User: The target is an RNA polymerase sigma factor from Bacillaceae, possibly just one domain of it, and the binder is a nanobody.

Target: MADPFSQLYETYKKDIFSYLLKNTRNPHIAEELTHDTFTKAFKSLKKFRGESSLKSWLFTIARNTYLSYYKKNSTRFELSHELIDEQWMGKGDDYKSLEEQDSISAILSKLSEKERTFLLLRDQQGMSYREIAKITDDTEGAVKVGIYRARKKFREKYNKEFGGV

Starting nanobody: QVQLQESGGGLVQAGGSLRLSCTTSGLTSLIVRISWFRQAPGEEREFVGAILTFDDSTDYADSVKGRFTISRDNAKNTFYLQMNSLKTEDTAVYYCAALVLSVTNPGELRAYWGQGTQVTVSS

Predicted structure:
């Protein structure tokens, strides 16, 4: 029988990986940070007092793991060209979905980290303003305004890049 | 569902030792953490310590660090609170609580509580 930690990992693994992939645009780095996120999360459960949902708590750790990585490695994001490994892209996955994800990821990379986090947590993960406020250490009001502005910026940049004339 | 039953409470002299047991039943493979809490008359419930089933790592409240130790016996589905160098301030009802993975909502954790066992430390 799989232990409960393996079950929690399998429950959230894809969501955490997707979030980290959209930030790093490098599947090898996203995989490493996903592992680090879950290792940190499981060790922290001994201090968990139910102050947030487990999902919110995992994303707090994932965001902090990415921010630490980014601060140490900001000049190394050129490694993202390894994301375009033709063999990885040609594994028979949804090709159109991967193409759309690349376009979305490219626009997201032009936003600030906080703006990108707001959109990923709200529009991809379906989290409430209250949950996102805990992850980003903001008020709910600041989150609501921030999401509105991030959505507007995303649409503007997307239309400029891909919206035609 | 998880059920918990505490035992091993009683009367002990200050400076003495006592070992509490928390026997678990039901979906025990879904337990991620066992915690001990205590409540003295007229006071709020107070965290004592916890053990993770992931790696058996522990955490303790400052008031009991170095005196209390949590351990387990997997063969018996039982967790222990070893209490040494007991003080009159340790007098309380002691509860174990399990943090358990929900079967209906796999990403959610739920808490289950025992009924408590009385520990009385006399001077």
């Amino acid at each position: 029988m799989a232990d409960p930690f393996s079950q929690l990992y399998e429950t959230y693994k894809k969501d955490i990986f997707s979030y980290l992939l959209k930030n790093t645009r490098n599947p090898h780095i996203a995989e490493e940070l996903t592992h680090d996120t879950f290792t940190k999360a499981f060790k922290s459960l001994k201090k968990f007092r139910g102050e947030s949902s487990l999902k919110s708590w995992l994303f707090t750790i994932a965001r902090n793991t990415y921010l630490s990585y980014y601060k140490k490695n900001s000049t190394r994001f050129e490694l993202s060209h390894e994301l375009i490994d033709e063999q990885w892209m040609g594994k028979g996955d949804d090709y159109k979905s991967l193409e759309e994800q690349d376009s979305i990821s490219a626009i997201l990379s032009k936003l600030s980290e906080k703006e990108r986090t707001f959109l990923l947590l709200r529009d991809q993960q379906g989290m409430s303003y209250r949950e996102i406020a805990k992850i980003t250490d903001d008020t709910e009001g600041a989150v609501k305004v921030g999401i509105y502005r991030a959505r507007k910026k995303f649409r503007e940049k997307y239309n400029k890049e891909f919206g035609g004339v | 569902q998880v059920q918990l039953q505490e035992s091993g409470g009683g009367l002990v002299q200050a400076g003495g030792s006592l070992r509490l047991s928390c026997t678990t039943s039901g979906l025990t493979s879904l337990i991620v953490r066992i915690s001990w809490f205590r409540q003295a008359p007229g006071e709020e419930r107070e965290f004592v310590g916890a053990i993770l089933t992931f790696d058996d790592s522990t955490d303790y409240a400052d008031s009991v660090k170095g005196r209390f130790t949590i351990s387990r016996d997997n063969a018996k589905n039982t967790f222990y609170l070893q209490m040494n160098s007991l003080k009159t301030e340790d007098t309380a009802v002691y509860y174990c609580a399990a943090l358990v993975l929900s079967v209906t909502n796999p990403g959610e954790l739920r808490a289950y509580w025992g009924q408590g066992t009385q520990v009385t430390v006399s001077s």

What does the site look like?

Advisor: It is mostly helical, with nonpolar target residues such as P4, F5, L8 and L45 alongside the basic K46, K47 and R49. The nanobody, numbered sequentially here, reaches it with all three CDRs. Every structure and binding effect we discuss is computed, not measured.

User: Call the best design so far the incumbent. For the first trial, rate the nanobody mutation L109F as positive, negative or null for affinity.

Advisor: Negative, by prediction. L109 in CDR3 rests against target L54. With phenylalanine there is no reliable pose, so it is only an inference that the ring fits this spot poorly.

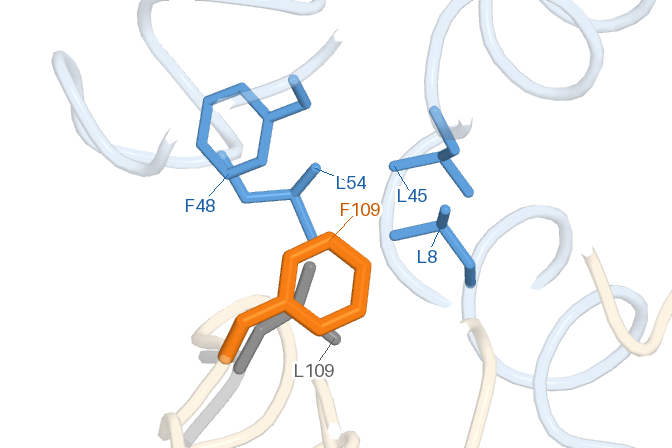
L109F, with the old side chain gray, the new one orange, and target L8, L45, F48 and L54 blue. Each close-up shows one of several predicted models, with close polar atoms joined by dashes; the text follows the consensus of the predictions, so the two can differ.

User: If L30I were made, would binding suffer?

Advisor: Yes, it is predicted to suffer badly. L30 in CDR1 only grazes target M1, P4 and Q7, yet the variant cannot be placed with confidence. Isoleucine branches closer to the backbone, which may disturb the loop.

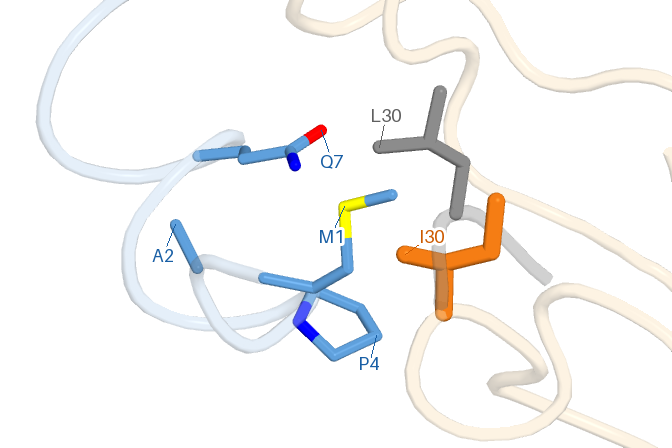
L30I beside target M1, A2, P4 and Q7.

User: Briefly: L99I and binding?

Advisor: Impairs it severely, as modelled. L99 in CDR3 lightly touches target F48, and the isoleucine variant has no dependable pose. Both side chains are nonpolar and equal in size, so shape probably matters here.

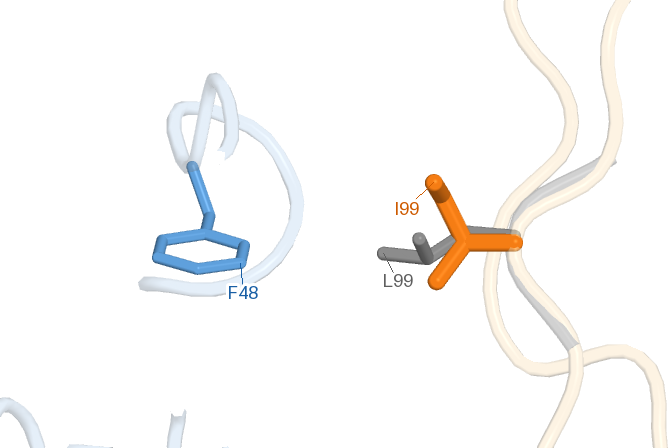
L99I near target F48, with the variant laid onto the earlier design's pose.

User: Is the L30F variant an improvement over the incumbent?

Advisor: No, it is a predicted step backward. Leucine's faint contacts with target M1, P4 and Q7 give way to an uncertain pose. Adding nonpolar bulk at this position is apparently not enough to help.

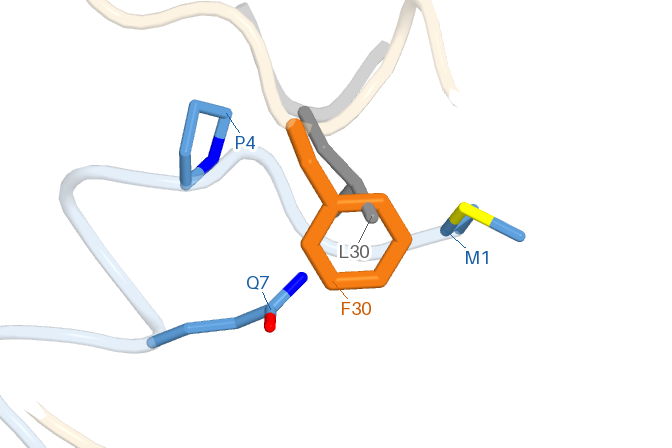
L30F with target M1, P4 and Q7.

User: Rate L30I+D59L as positive, negative or null for affinity.

Advisor: Strongly negative, in the prediction. Nanobody L30 skims target M1, P4 and Q7, while D59 lies against target K46 and K47 and forms salt bridges with K47 and R49. Leucine cannot pair with those charges, and no trustworthy pose emerges. Still, L30I does badly alone, so the share due to D59L is unknown.

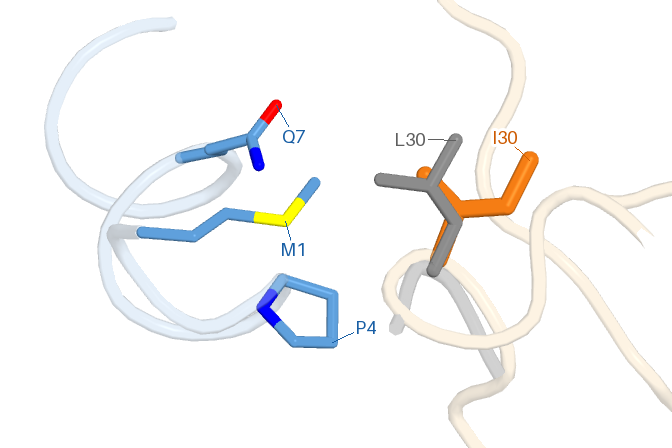
L30I near target M1, P4 and Q7, with the variant superimposed on the earlier pose.

User: Would binding suffer with I31S?

Advisor: Yes, a large loss is expected. I31 in CDR1 only brushes target P4, and the serine variant's placement is unresolved. So slight a contact does not explain the loss.

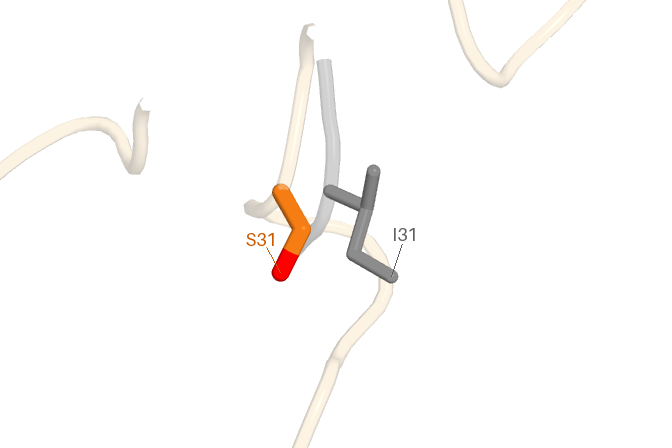
I31S, with no target residue close enough to be drawn.

User: Briefly: I31Y and binding?

Advisor: Greatly impairs it, as computed. Isoleucine's light touch on target P4 again gives way to an unreliable pose. Since both a small and a large replacement fail, its particular shape may support CDR1.

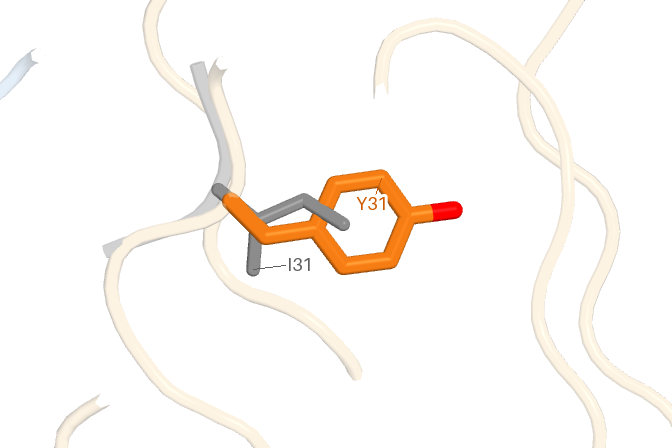
I31Y, with no target residue within drawing range.

User: Is F54L an improvement over the incumbent?

Advisor: Yes, a predicted improvement, and it becomes the incumbent. In CDR2, F54 packs against target F5 and F42, whereas leucine keeps only F5. The contacts do not explain the gain, though a smaller, more flexible side chain may settle more easily against F5.

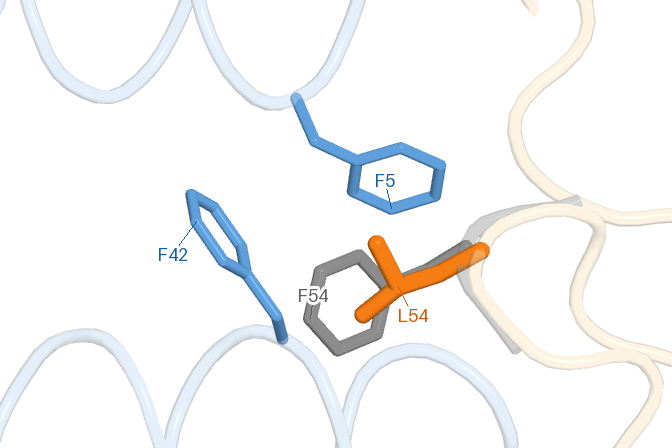
F54L beside target F5 and F42.

User: Rate G107R+A111D as positive, negative or null for affinity.

Advisor: Positive, by prediction, so both join F54L in the incumbent. G107 in CDR3 has a backbone hydrogen bond to target Y12. Arginine keeps it, and its long, polar-tipped side chain also lies against target T11 and hydrogen-bonds to Q7. Nanobody E108 gains contact with target S53 and a hydrogen bond to the backbone of target L54. Position 111 has no lasting target contact before or after, but neither mutation is tested alone, so the credit belongs to the pair.

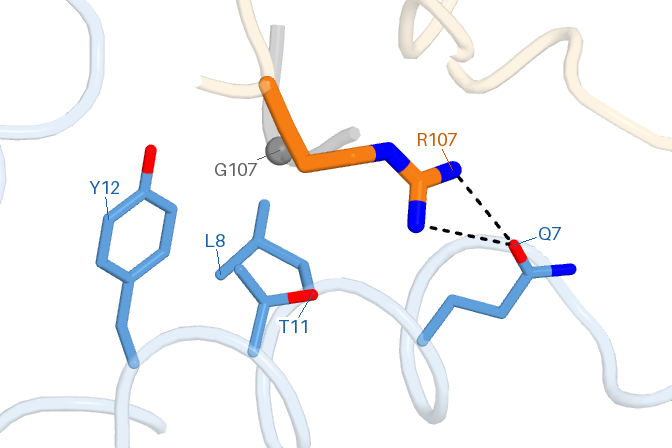
G107R with target Q7, L8, T11 and Y12.

User: If S57P+D59H were made, would binding suffer?

Advisor: Yes, modelled binding falls sharply. In the incumbent's CDR2, S57 grazes target K46, and D59 rests on it, now without its starting salt bridges. The variant has no convincing pose. Proline may strain the backbone, and histidine removes a negative charge near a basic patch, but their effects cannot be separated.

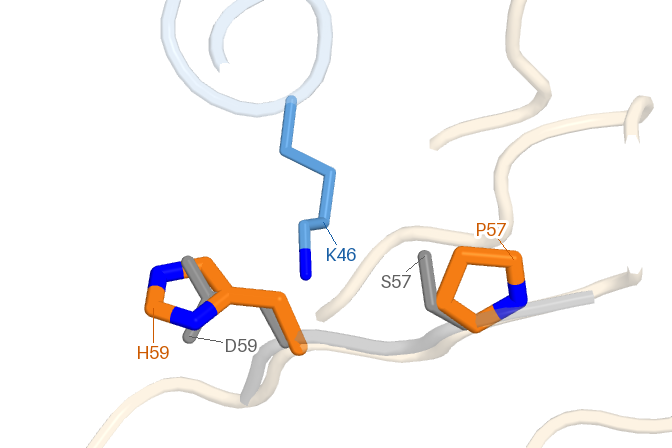
S57P+D59H near target K46, with the variant laid onto the earlier pose.

User: Briefly: T58S+L101Y and binding?

Advisor: Impairs it, the prediction says. Nanobody position 58 just reaches target K46 either way. L101 in CDR3 sits against target P4, Q7 and L8. Tyrosine keeps Q7 and L8, trades P4 for target L54 and hydrogen-bonds to target T11, while nanobody R107 loses its bond to Q7. The ring may unsettle that neighbouring arginine, although T58S could contribute.

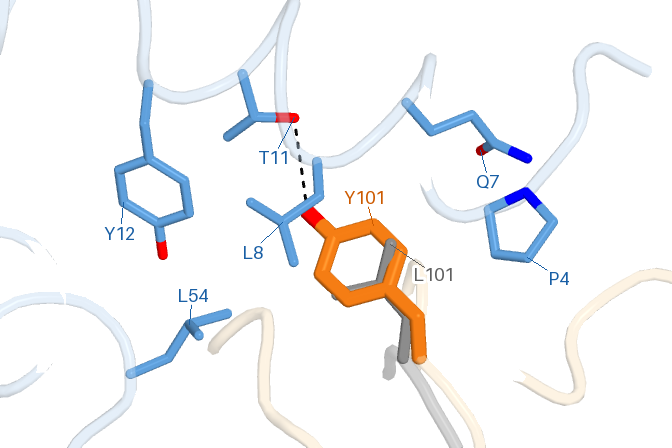
L101Y among target P4, Q7, L8, T11, Y12 and L54.

User: Is the L30M+T58D variant an improvement over the incumbent?

Advisor: No, it is predicted to be on par, and neither mutation is kept. Flexible, unbranched methionine packs against target P4 and Q7, which leucine only skims. Aspartate, like threonine, hardly reaches target K46. The closer packing brings no net gain in this pair.

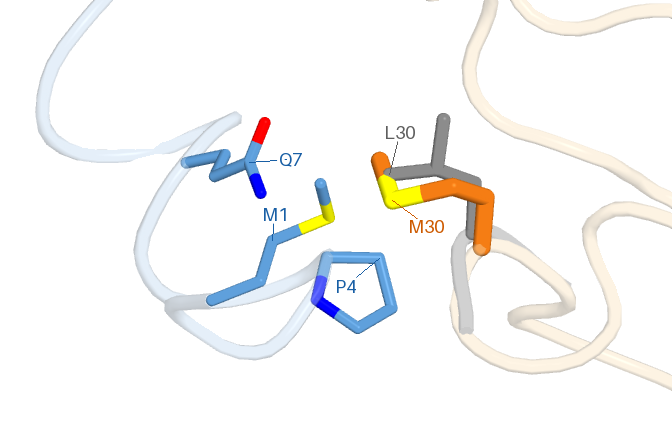
L30M beside target M1, P4 and Q7.

User: Rate P106S as positive, negative or null for affinity.

Advisor: Negative, as computed. P106 in CDR3 brushes target Y12, while serine holds no steady contact. Nanobody L30 picks up target M1, but nanobody E108 loses its packing on target S53. Proline's rigidity may help position the residues that follow it.

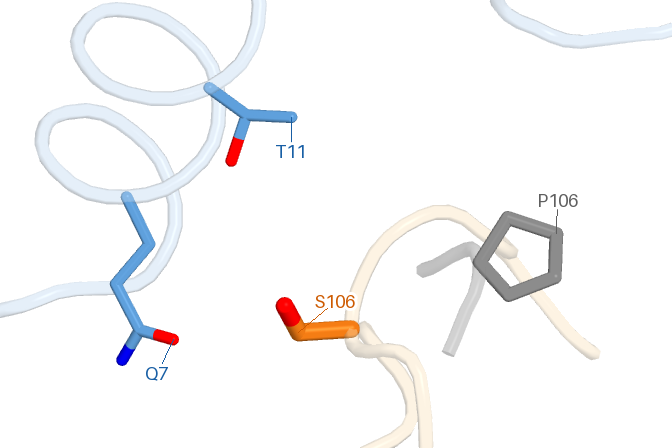
P106S near target Q7 and T11, with the old binder laid onto the new pose.

User: If I31W were made, would binding suffer?

Advisor: Yes, a steep drop is predicted. Isoleucine has only marginal contact with target P4, and the tryptophan variant cannot be placed reliably. Together with serine and tyrosine, this suggests a structural role for nanobody I31.

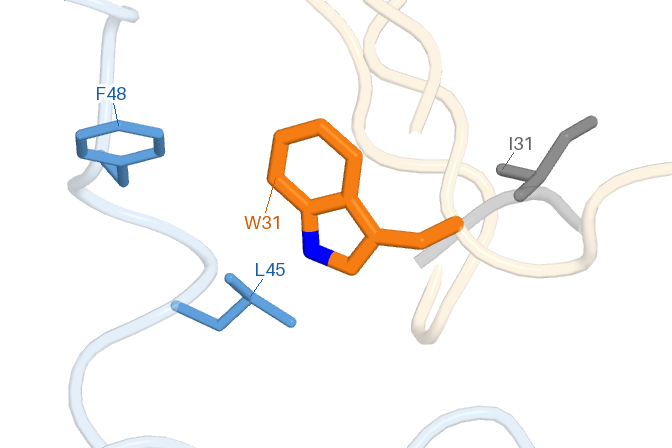
I31W with target L45 and F48.

User: Briefly: R33S+L54F and binding?

Advisor: Impairs it heavily, as modelled. R33 in CDR1 lies along target K46 and hydrogen-bonds to the backbone of target L45, K46 and F48. Short serine retains only the L45 bond. Nanobody position 54 meets target F5 either way. Elsewhere, nanobody F37 gains target R49, nanobody A50 gains K46, and nanobody L52 swaps L45 for F5. The lost bonds plausibly matter, but this trial also reverses the favorable F54L.

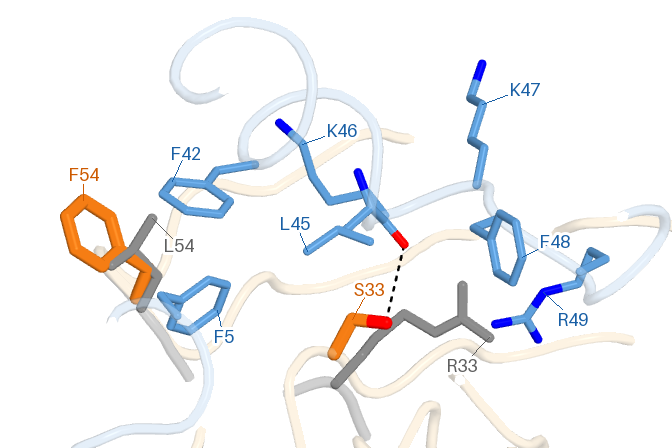
R33S+L54F with target F5, F42, L45, K46, K47, F48 and R49.

User: Is R33I an improvement over the incumbent?

Advisor: No, it is predicted to be a large step backward. Isoleucine's side chain cannot donate arginine's hydrogen bonds to the target backbone, and the pose becomes uncertain. This trial isolates position 33, suggesting that arginine's reach and bonding outweigh any repulsion from nearby target R49.

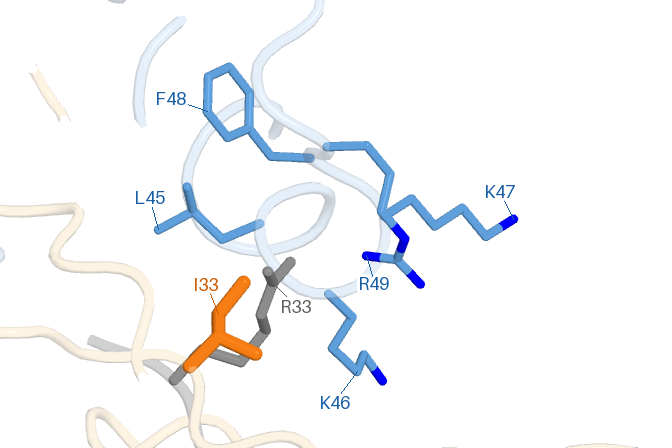
R33I near target L45, K46, K47, F48 and R49, with the variant superimposed on the earlier pose.

User: Rate T53W+R107V as positive, negative or null for affinity.

Advisor: Strongly negative, by prediction. T53 in CDR2 grazes target F5, while tryptophan finds no stable contact. Valine at 107 keeps the packing on target T11 and the backbone bond to Y12, but cannot hydrogen-bond to Q7. Nanobody L101 also loses target L8. Either the missing bond or tryptophan's bulk could be responsible, or both.

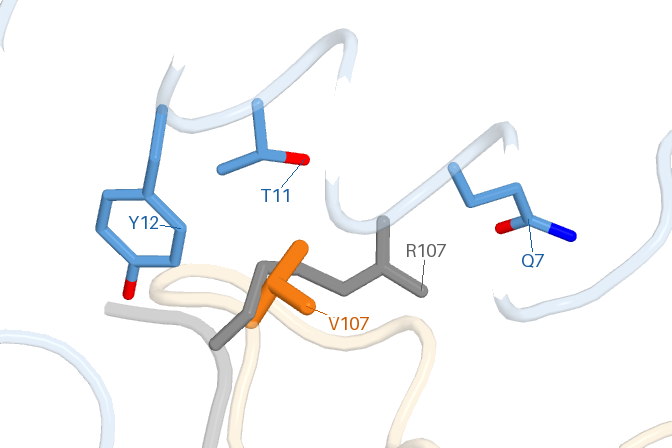
R107V beside target Q7, T11 and Y12.

User: Which design is best overall?

Advisor: The one carrying F54L+G107R+A111D. It is predicted to bind far better than the starting nanobody, with moderate confidence in the modelled interface.

Final nanobody: QVQLQESGGGLVQAGGSLRLSCTTSGLTSLIVRISWFRQAPGEEREFVGAILTLDDSTDYADSVKGRFTISRDNAKNTFYLQMNSLKTEDTAVYYCAALVLSVTNPRELRDYWGQGTQVTVSS

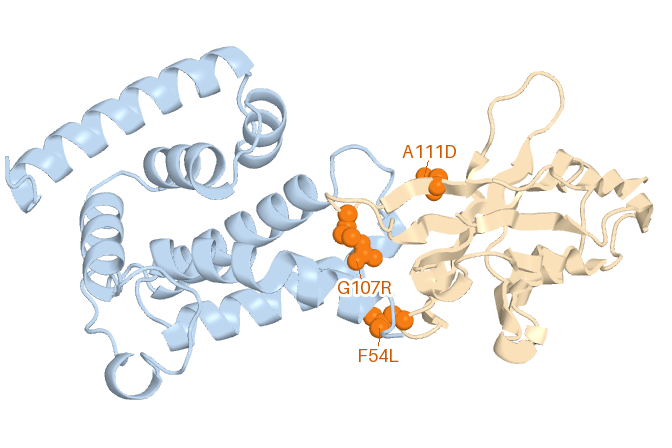
The final complex, with the target pale blue, the binder pale orange and the side chains of F54L+G107R+A111D as orange spheres.

User: What does this target want from a binder?

Advisor: The predictions favor medium-sized aliphatic side chains over its nonpolar surface. Nanobody V32 covers target P4 and F5, nanobody L54 meets F5, and nanobody L52 lies on L45 and K46. In CDR3, L101 covers target P4, Q7 and L8, L99 meets target F48, and L109 spans target F48 and L54.

They also favor long polar side chains that reach hydrogen-bond partners: nanobody R33 to the target backbone at L45, K46 and F48, nanobody R107 to Q7, and nanobody E108 to the backbone of target L54. The support for R107 comes only in company with D111. Nanobody I31 and P106 seem worth keeping despite scant contact, perhaps for loop shape. So does D59 against target K46, though it is only ever changed as part of a pair.

They disfavor isoleucine at nanobody positions 30, 33 and 99, and aromatic rings at 30, 31, 54 and 109. Rings at 53 and 101 are also suspect, on the weaker evidence of paired mutations. At this site, extra bulk or extra contacts alone do not reliably improve predicted binding.